Q: The target is human carboxypeptidase Z (CPZ): NPAGECHRPPAADSATCVDLQLRTCSDAAYNHTTFPNLLQHRSWEVVEASSEYILLSVLHQLLEGQCNPDLRLLGCAVLAPRCEGGWVRRPCRHICEGLREVCQPAFDAIDMAWPYFLDCHRYFTREDEGCYDP

The starting nanobody, numbered sequentially like the target, is: QVQLQESGGGLVQPGGSLRLSCAASGFTFDSYAMSWVRQAPGEGREWVSSISGSGGRTYYADSVKGRFTIARDNVKNTLYLLMDSLKSDDTAVYYCAKPRSSGYWLPFDYWGQGTQVTVSS

Co-folded model of the target and the binder:
Amino acid sequence: NPAGECHRPPAADSATCVDLQLRTCSDAAYNHTTFPNLLQHRSWEVVEASSEYILLSVLHQLLEGQCNPDLRLLGCAVLAPRCEGGWVRRPCRHICEGLREVCQPAFDAIDMAWPYFLDCHRYFTREDEGCYDP
Amino acid sequence: QVQLQESGGGLVQPGGSLRLSCAASGFTFDSYAMSWVRQAPGEGREWVSSISGSGGRTYYADSVKGRFTIARDNVKNTLYLLMDSLKSDDTAVYYCAKPRSSGYWLPFDYWGQGTQVTVSS
Repeated sequence: NPAGECHRPPAADSATCVDLQLRTCSDAAYNHTTFPNLLQHRSWEVVEASSEYILLSVLHQLLEGQCNPDLRLLGCAVLAPRCEGGWVRRPCRHICEGLREVCQPAFDAIDMAWPYFLDCHRYFTREDEGCYDP
Repeated sequence: QVQLQESGGGLVQPGGSLRLSCAASGFTFDSYAMSWVRQAPGEGREWVSSISGSGGRTYYADSVKGRFTIARDNVKNTLYLLMDSLKSDDTAVYYCAKPRSSGYWLPFDYWGQGTQVTVSS
């Protein structure tokens, strides 16, 4: 029975789940991730040298008590996406959109744009497509 | 072409001080925020401090507040990091970083080669 929906937009699939080893994401609700991640990084060394990874440290420190840990965990869901049984689960779009709305004043106060790699429509999926709350 | 060259690293005892410099060329220096980022062996890169193009706004990581001072000389196109009260945890390669766009101080798109700071007894 080849009943699959052959032309669905790509869900993030993975052949191999690996241990989540990013210290800044140690409080994530899951223990396994995959490479390449949602930004196409292929190793922890690449992730840990990336501007996206450094941004999480900046946001944690400059937005203390306002949006964190929710904002940091949202970033973790992109840099170290949840991997279950050989496929990647994407974080929910409505969580991203809600956090952006709530956190916008804090970003304005430090003259920062919303992070480009937290694009709510590119990396986050709808609830009816099996997303999770990061 | 953007060029960033760090200098001033070295070996220092705990409690000591160093001044790092980053000579910049290939862009209008005073139009861009600049940052210091460091990387300890076996660790990811860690943001240290940032300064606006004019020098009027400065930002520091919690781990260095009160001990480090970022400064810039827009006549000499040079970024500085004055480090006091150094601890062993400050041992790292320190990088000077420049953003792509003058409107934002992140992401960091251009990096120097780095200068090694070693704090040990």

All structures and outcomes here are computed predictions about the interface, not measurements.

Do the nanobody substitutions R to Y at position 100, S to P at position 102 and L to M at position 106 damage binding?

A: They don't; predicted binding is stable, and the starting sequence remains the working design. In CDR3, Y100 gains contact with target Y116, P102 stays unengaged, and M106 adds target I54 to leucine's contact with target L55. Hydrogen bonds rearrange and binder F108 leaves target I54, so gains and losses may cancel.

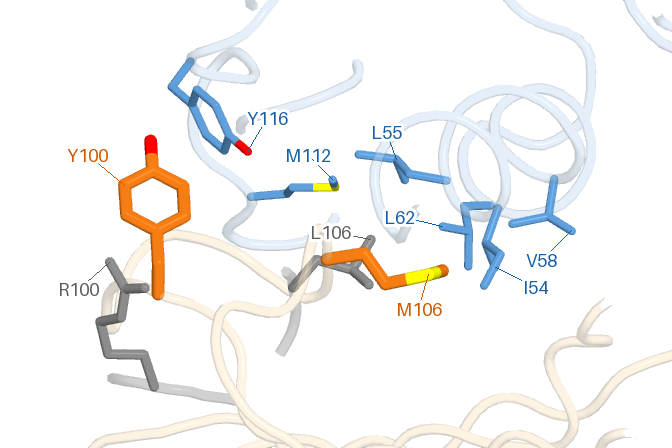
L to M at position 106 and R to Y at position 100, old side chains gray and new orange, with target residues including I54, L55 and Y116 in blue. Only one of the repeated predictions is pictured each time, with dashes for its possible hydrogen bonds; the discussion ignores those that don't recur across predictions.

Q: Give a verdict on L to M at position 106 alone: tighter, looser or the same?

A: Tighter, as modelled, and this becomes the working design. Methionine keeps the contact with target L55 and adds target M112, which binder Y104 now also touches. Its flexible, unbranched chain may fit this hydrophobic patch better.

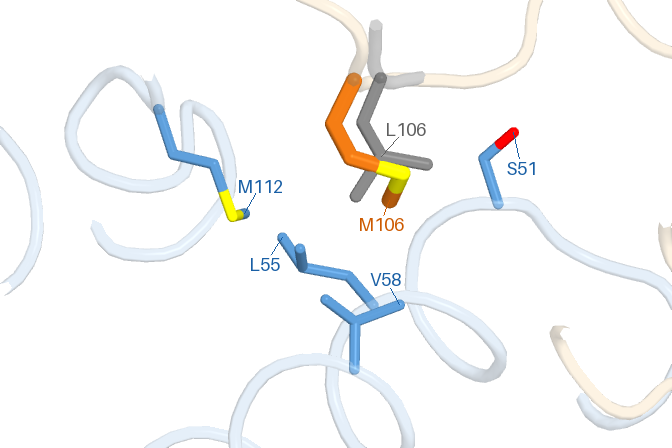
L to M at position 106, with target S51, L55, V58 and M112.

Q: Can I order A to V at position 33, R to Y at position 100 and S to R at position 102 without losing binding?

A: Yes, binding is expected to hold steady, though the substitutions aren't kept. Neither position 33 in CDR1 nor the CDR3 pair contacts the target consistently, before or after. Binder M106 gains packing against target S51 and I54, while binder Y59 loses target I110.

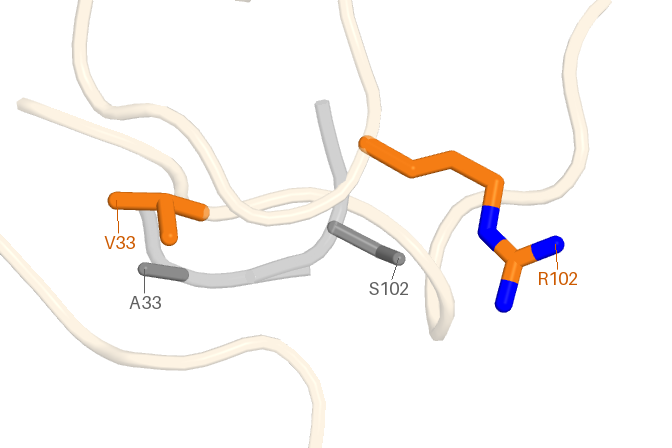
A to V at position 33 and S to R at position 102, with no target residue nearby.

Q: Is S to K at position 54, with those same substitutions at 100 and 102, predicted to improve on the working design?

A: No, it's roughly equal and is set aside. Position 54 in CDR2, like the other two, has no lasting target contact in either form. Binder W105 gains a backbone hydrogen bond with target D111, without evident benefit.

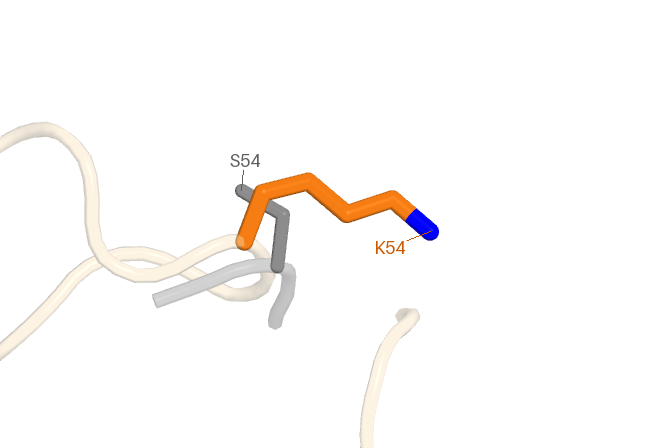
S to K at position 54, with no target residue close enough to show.

Q: Assess whether Y to K at position 104 and W to I at position 105 damage binding.

A: They do; predicted binding suffers, and both are dropped. Binder Y104 lay against target D111, M112 and A113. Binder W105 covered target V58, L62 and M112 and hydrogen-bonded to the backbone of target I110. Neither replacement holds a contact, suggesting that this largely hydrophobic surface suits broad aromatic rings, though the two effects can't be separated.

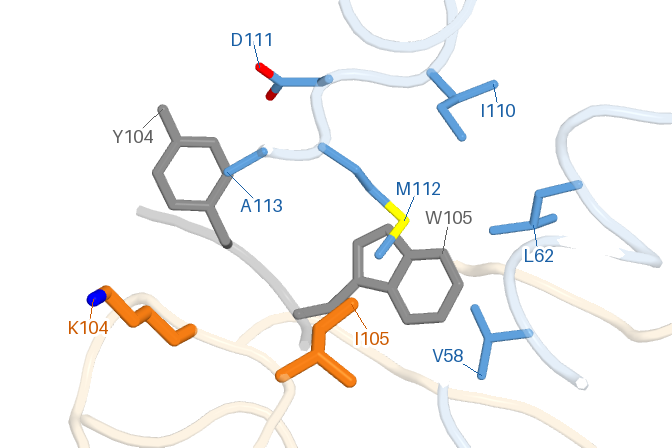
Y to K at position 104 and W to I at position 105, with target V58, L62 and I110 through A113.

Q: Tighter, looser or the same for S to V at position 50, R to Y at position 100 and S to R at position 102?

A: Tighter in the prediction, and all three carry forward. The contacts don't explain it: none of these positions engages the target before or after, and some contacts elsewhere disappear. The CDR3 pair brought no gain in earlier candidates, which hints at V50 in CDR2, although it isn't tested alone.

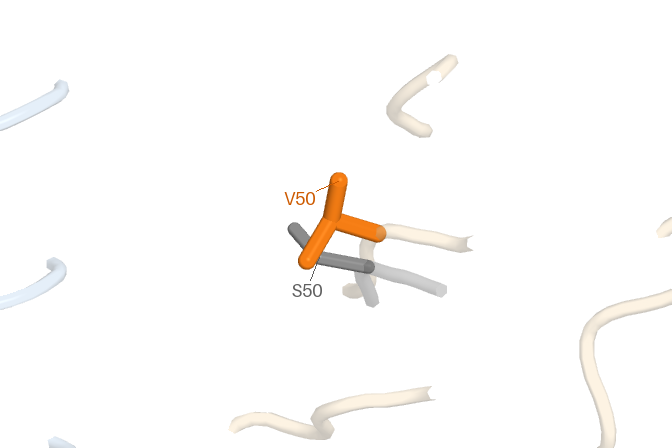
S to V at position 50, with no target residue nearby.

Q: Can I order V to S at position 50, G to S at position 53 and Y to W at position 59 without losing binding?

A: Yes, predicted binding holds steady, and the working design stands. Among these CDR2 positions, only 59 meets the target, where the larger ring extends from target I110 to L62 and D111. Possibly offsetting that, binder V37 and W111 leave target I54, and binder E43 loses its salt bridge with target R23.

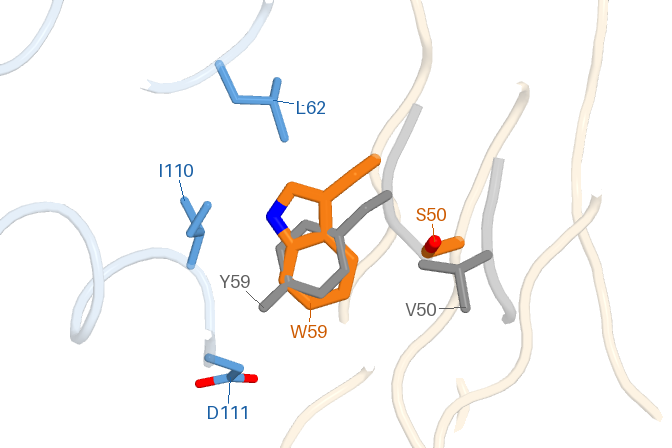
Y to W at position 59 and V to S at position 50, with target L62, I110 and D111.

Q: Is V to S at position 50 with Y to W at position 100 a predicted improvement?

A: No, it's a step backward and isn't kept. Neither position has a stable target contact before or after. Binder W111 loses target I54 while other contacts return, so any effect seems indirect.

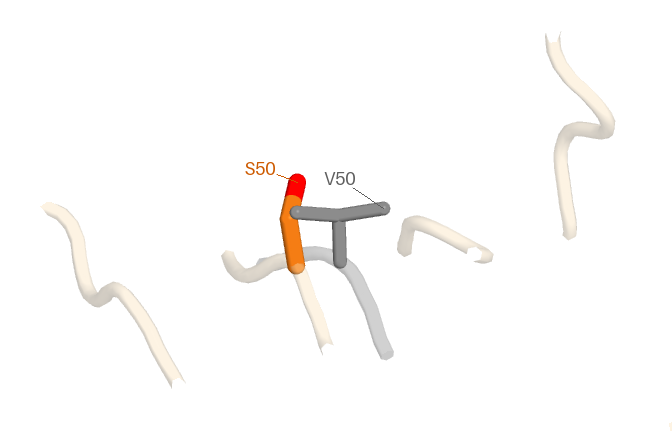
V to S at position 50, with no target residue in range.

Q: Do A to Y at position 33 and V to S at position 50 damage binding?

A: They do; modelled binding suffers, so the candidate is discarded. Unlike alanine, Y33 reaches target D111, resting against it and forming a hydrogen bond, while position 50 stays out of contact. However, binder V37, E43 and P107 lose target I54, R23 and Y116 respectively, which may outweigh the new bond.

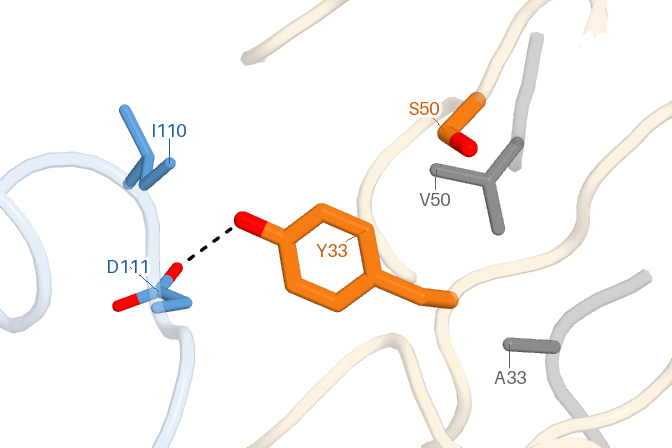
A to Y at position 33 and V to S at position 50, with target I110 and D111.

Q: What's the verdict on A to G at position 33, V to S at position 50 and G to S at position 53?

A: Looser by prediction, and none is kept. These positions hold no direct contact either way, but binder V37 and F108 come off target I54, and the salt bridge to target R23 breaks. Each return to serine at 50 so far has come with lost packing on target I54, so valine may help position the binding face.

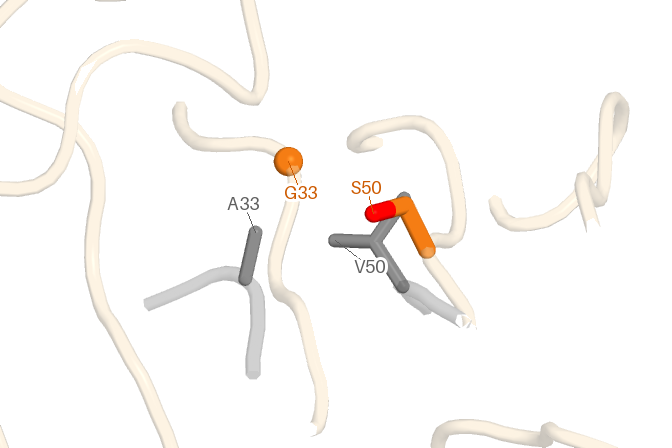
A to G at position 33 and V to S at position 50, with no target residue nearby.

Q: Can I order Y to W at position 59, R to G at position 102 and G to K at position 103 without losing binding?

A: Yes, binding is expected to improve slightly, and all three join the working design. W59 rests on target I110 as tyrosine did, and the two CDR3 positions remain unengaged. The contacts leave this small gain unexplained.

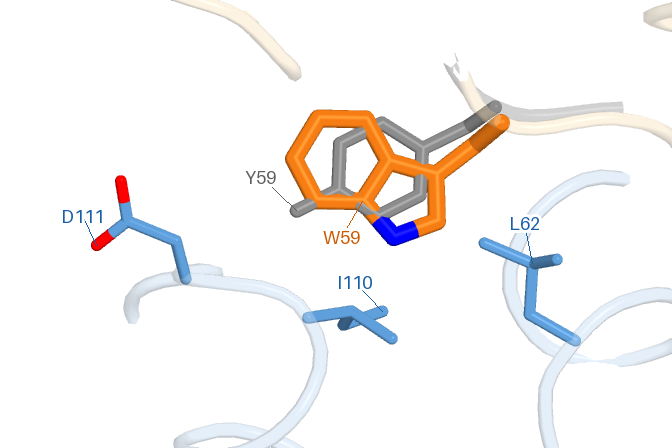
Y to W at position 59, with target L62, I110 and D111.

Q: Is M to F at position 106 predicted to improve on that?

A: No, it's a step backward, so methionine stays. M106 by now only grazes target L55, whereas phenylalanine presses against target S51, I54 and L55. Yet binder F108 loses its backbone hydrogen bond to target S51, and binder V37 and R45 lose target I54 and A49 respectively. The rigid ring may displace neighbouring parts of the interface.

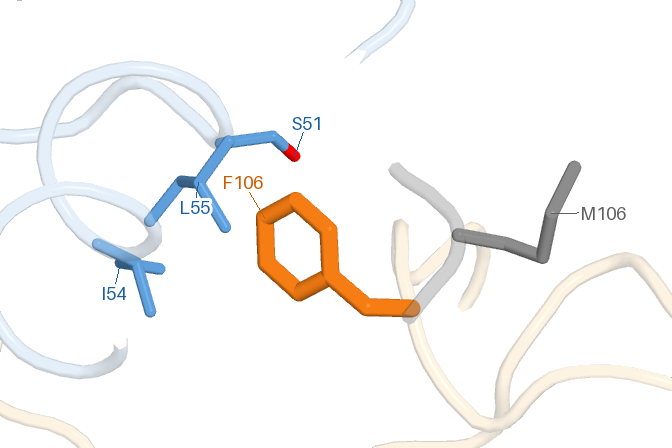
M to F at position 106, with target S51, I54 and L55.

Q: Assess whether M to F at position 106 together with F to W at position 108 damages binding.

A: It does; computed binding suffers, and neither is adopted. F106 spreads beyond target L55 to S51, M112, Y116 and F117. W108 keeps the packing on target S51 and I54 but lacks the backbone hydrogen bond, and binder W47 loses its own to target S57. Extra bulk again seems to disturb the fit.

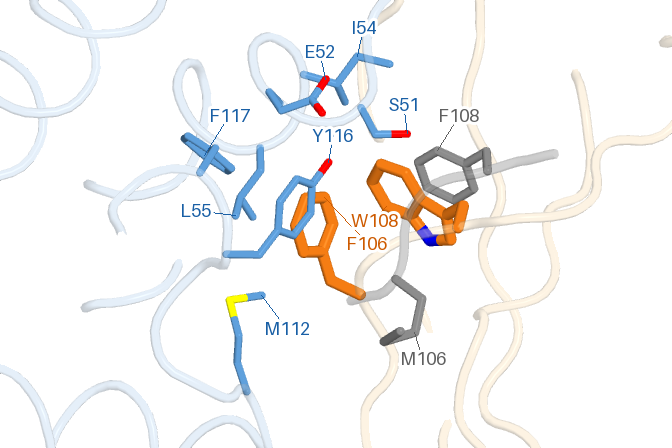
M to F at position 106 and F to W at position 108, with target residues including S51, I54, L55, M112 and Y116.

Q: Tighter, looser or the same for V to S at position 50, G to R at position 102 and K to G at position 103?

A: Looser, as modelled, leaving the working design unchanged. G103 gains a backbone hydrogen bond with target A113 where lysine had no contact, while positions 50 and 102 remain unengaged. But the nanobody shifts on the target, and losing framework contacts with target R23, I54 and S57 may cost more than it gains.

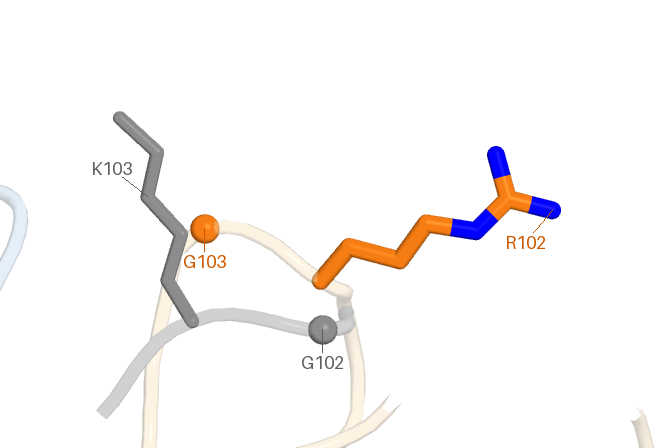
K to G at position 103 and G to R at position 102, with the old binder overlaid on the new pose and no target residue close enough to show.

Q: Which design is best overall?

A: The one carrying V50, W59, Y100, G102, K103 and M106. It is predicted to be far better than the start, with moderate confidence in its interface: QVQLQESGGGLVQPGGSLRLSCAASGFTFDSYAMSWVRQAPGEGREWVSVISGSGGRTWYADSVKGRFTIARDNVKNTLYLLMDSLKSDDTAVYYCAKPYSGKYWMPFDYWGQGTQVTVSS

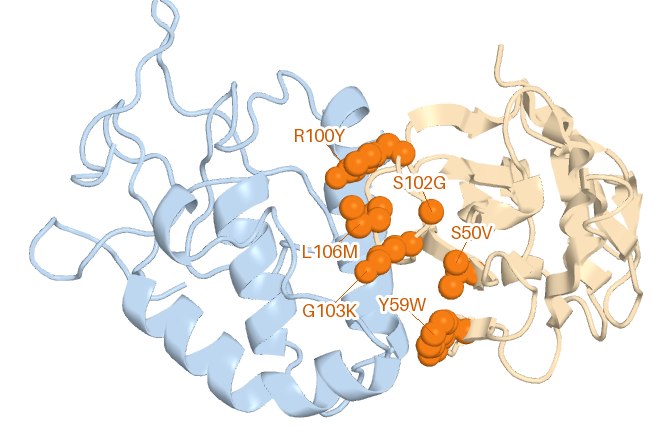
The final complex, with the target pale blue, the binder pale orange and side chains that differ from the start as orange spheres.

Q: What does this target want from a binder?

A: The predictions favor a hydrophobic face shared between CDR3 and the framework. Binder W47 and W105 cover target V58 and L62, while binder V37, R45, F108 and W111 surround target I54. An aromatic ring at binder position 59 meets target I110, and binder P107 meets target Y116. Polar support comes from the binder's acidic E43 pairing with target R23, and from backbone hydrogen bonds at binder R45, W47, D62 and F108.

They also favor flexible methionine at binder position 106 and, by inference, valine at 50. They argue against phenylalanine at 106, removing both aromatics at 104 and 105, and adding local contacts at the expense of the framework's hold around target I54.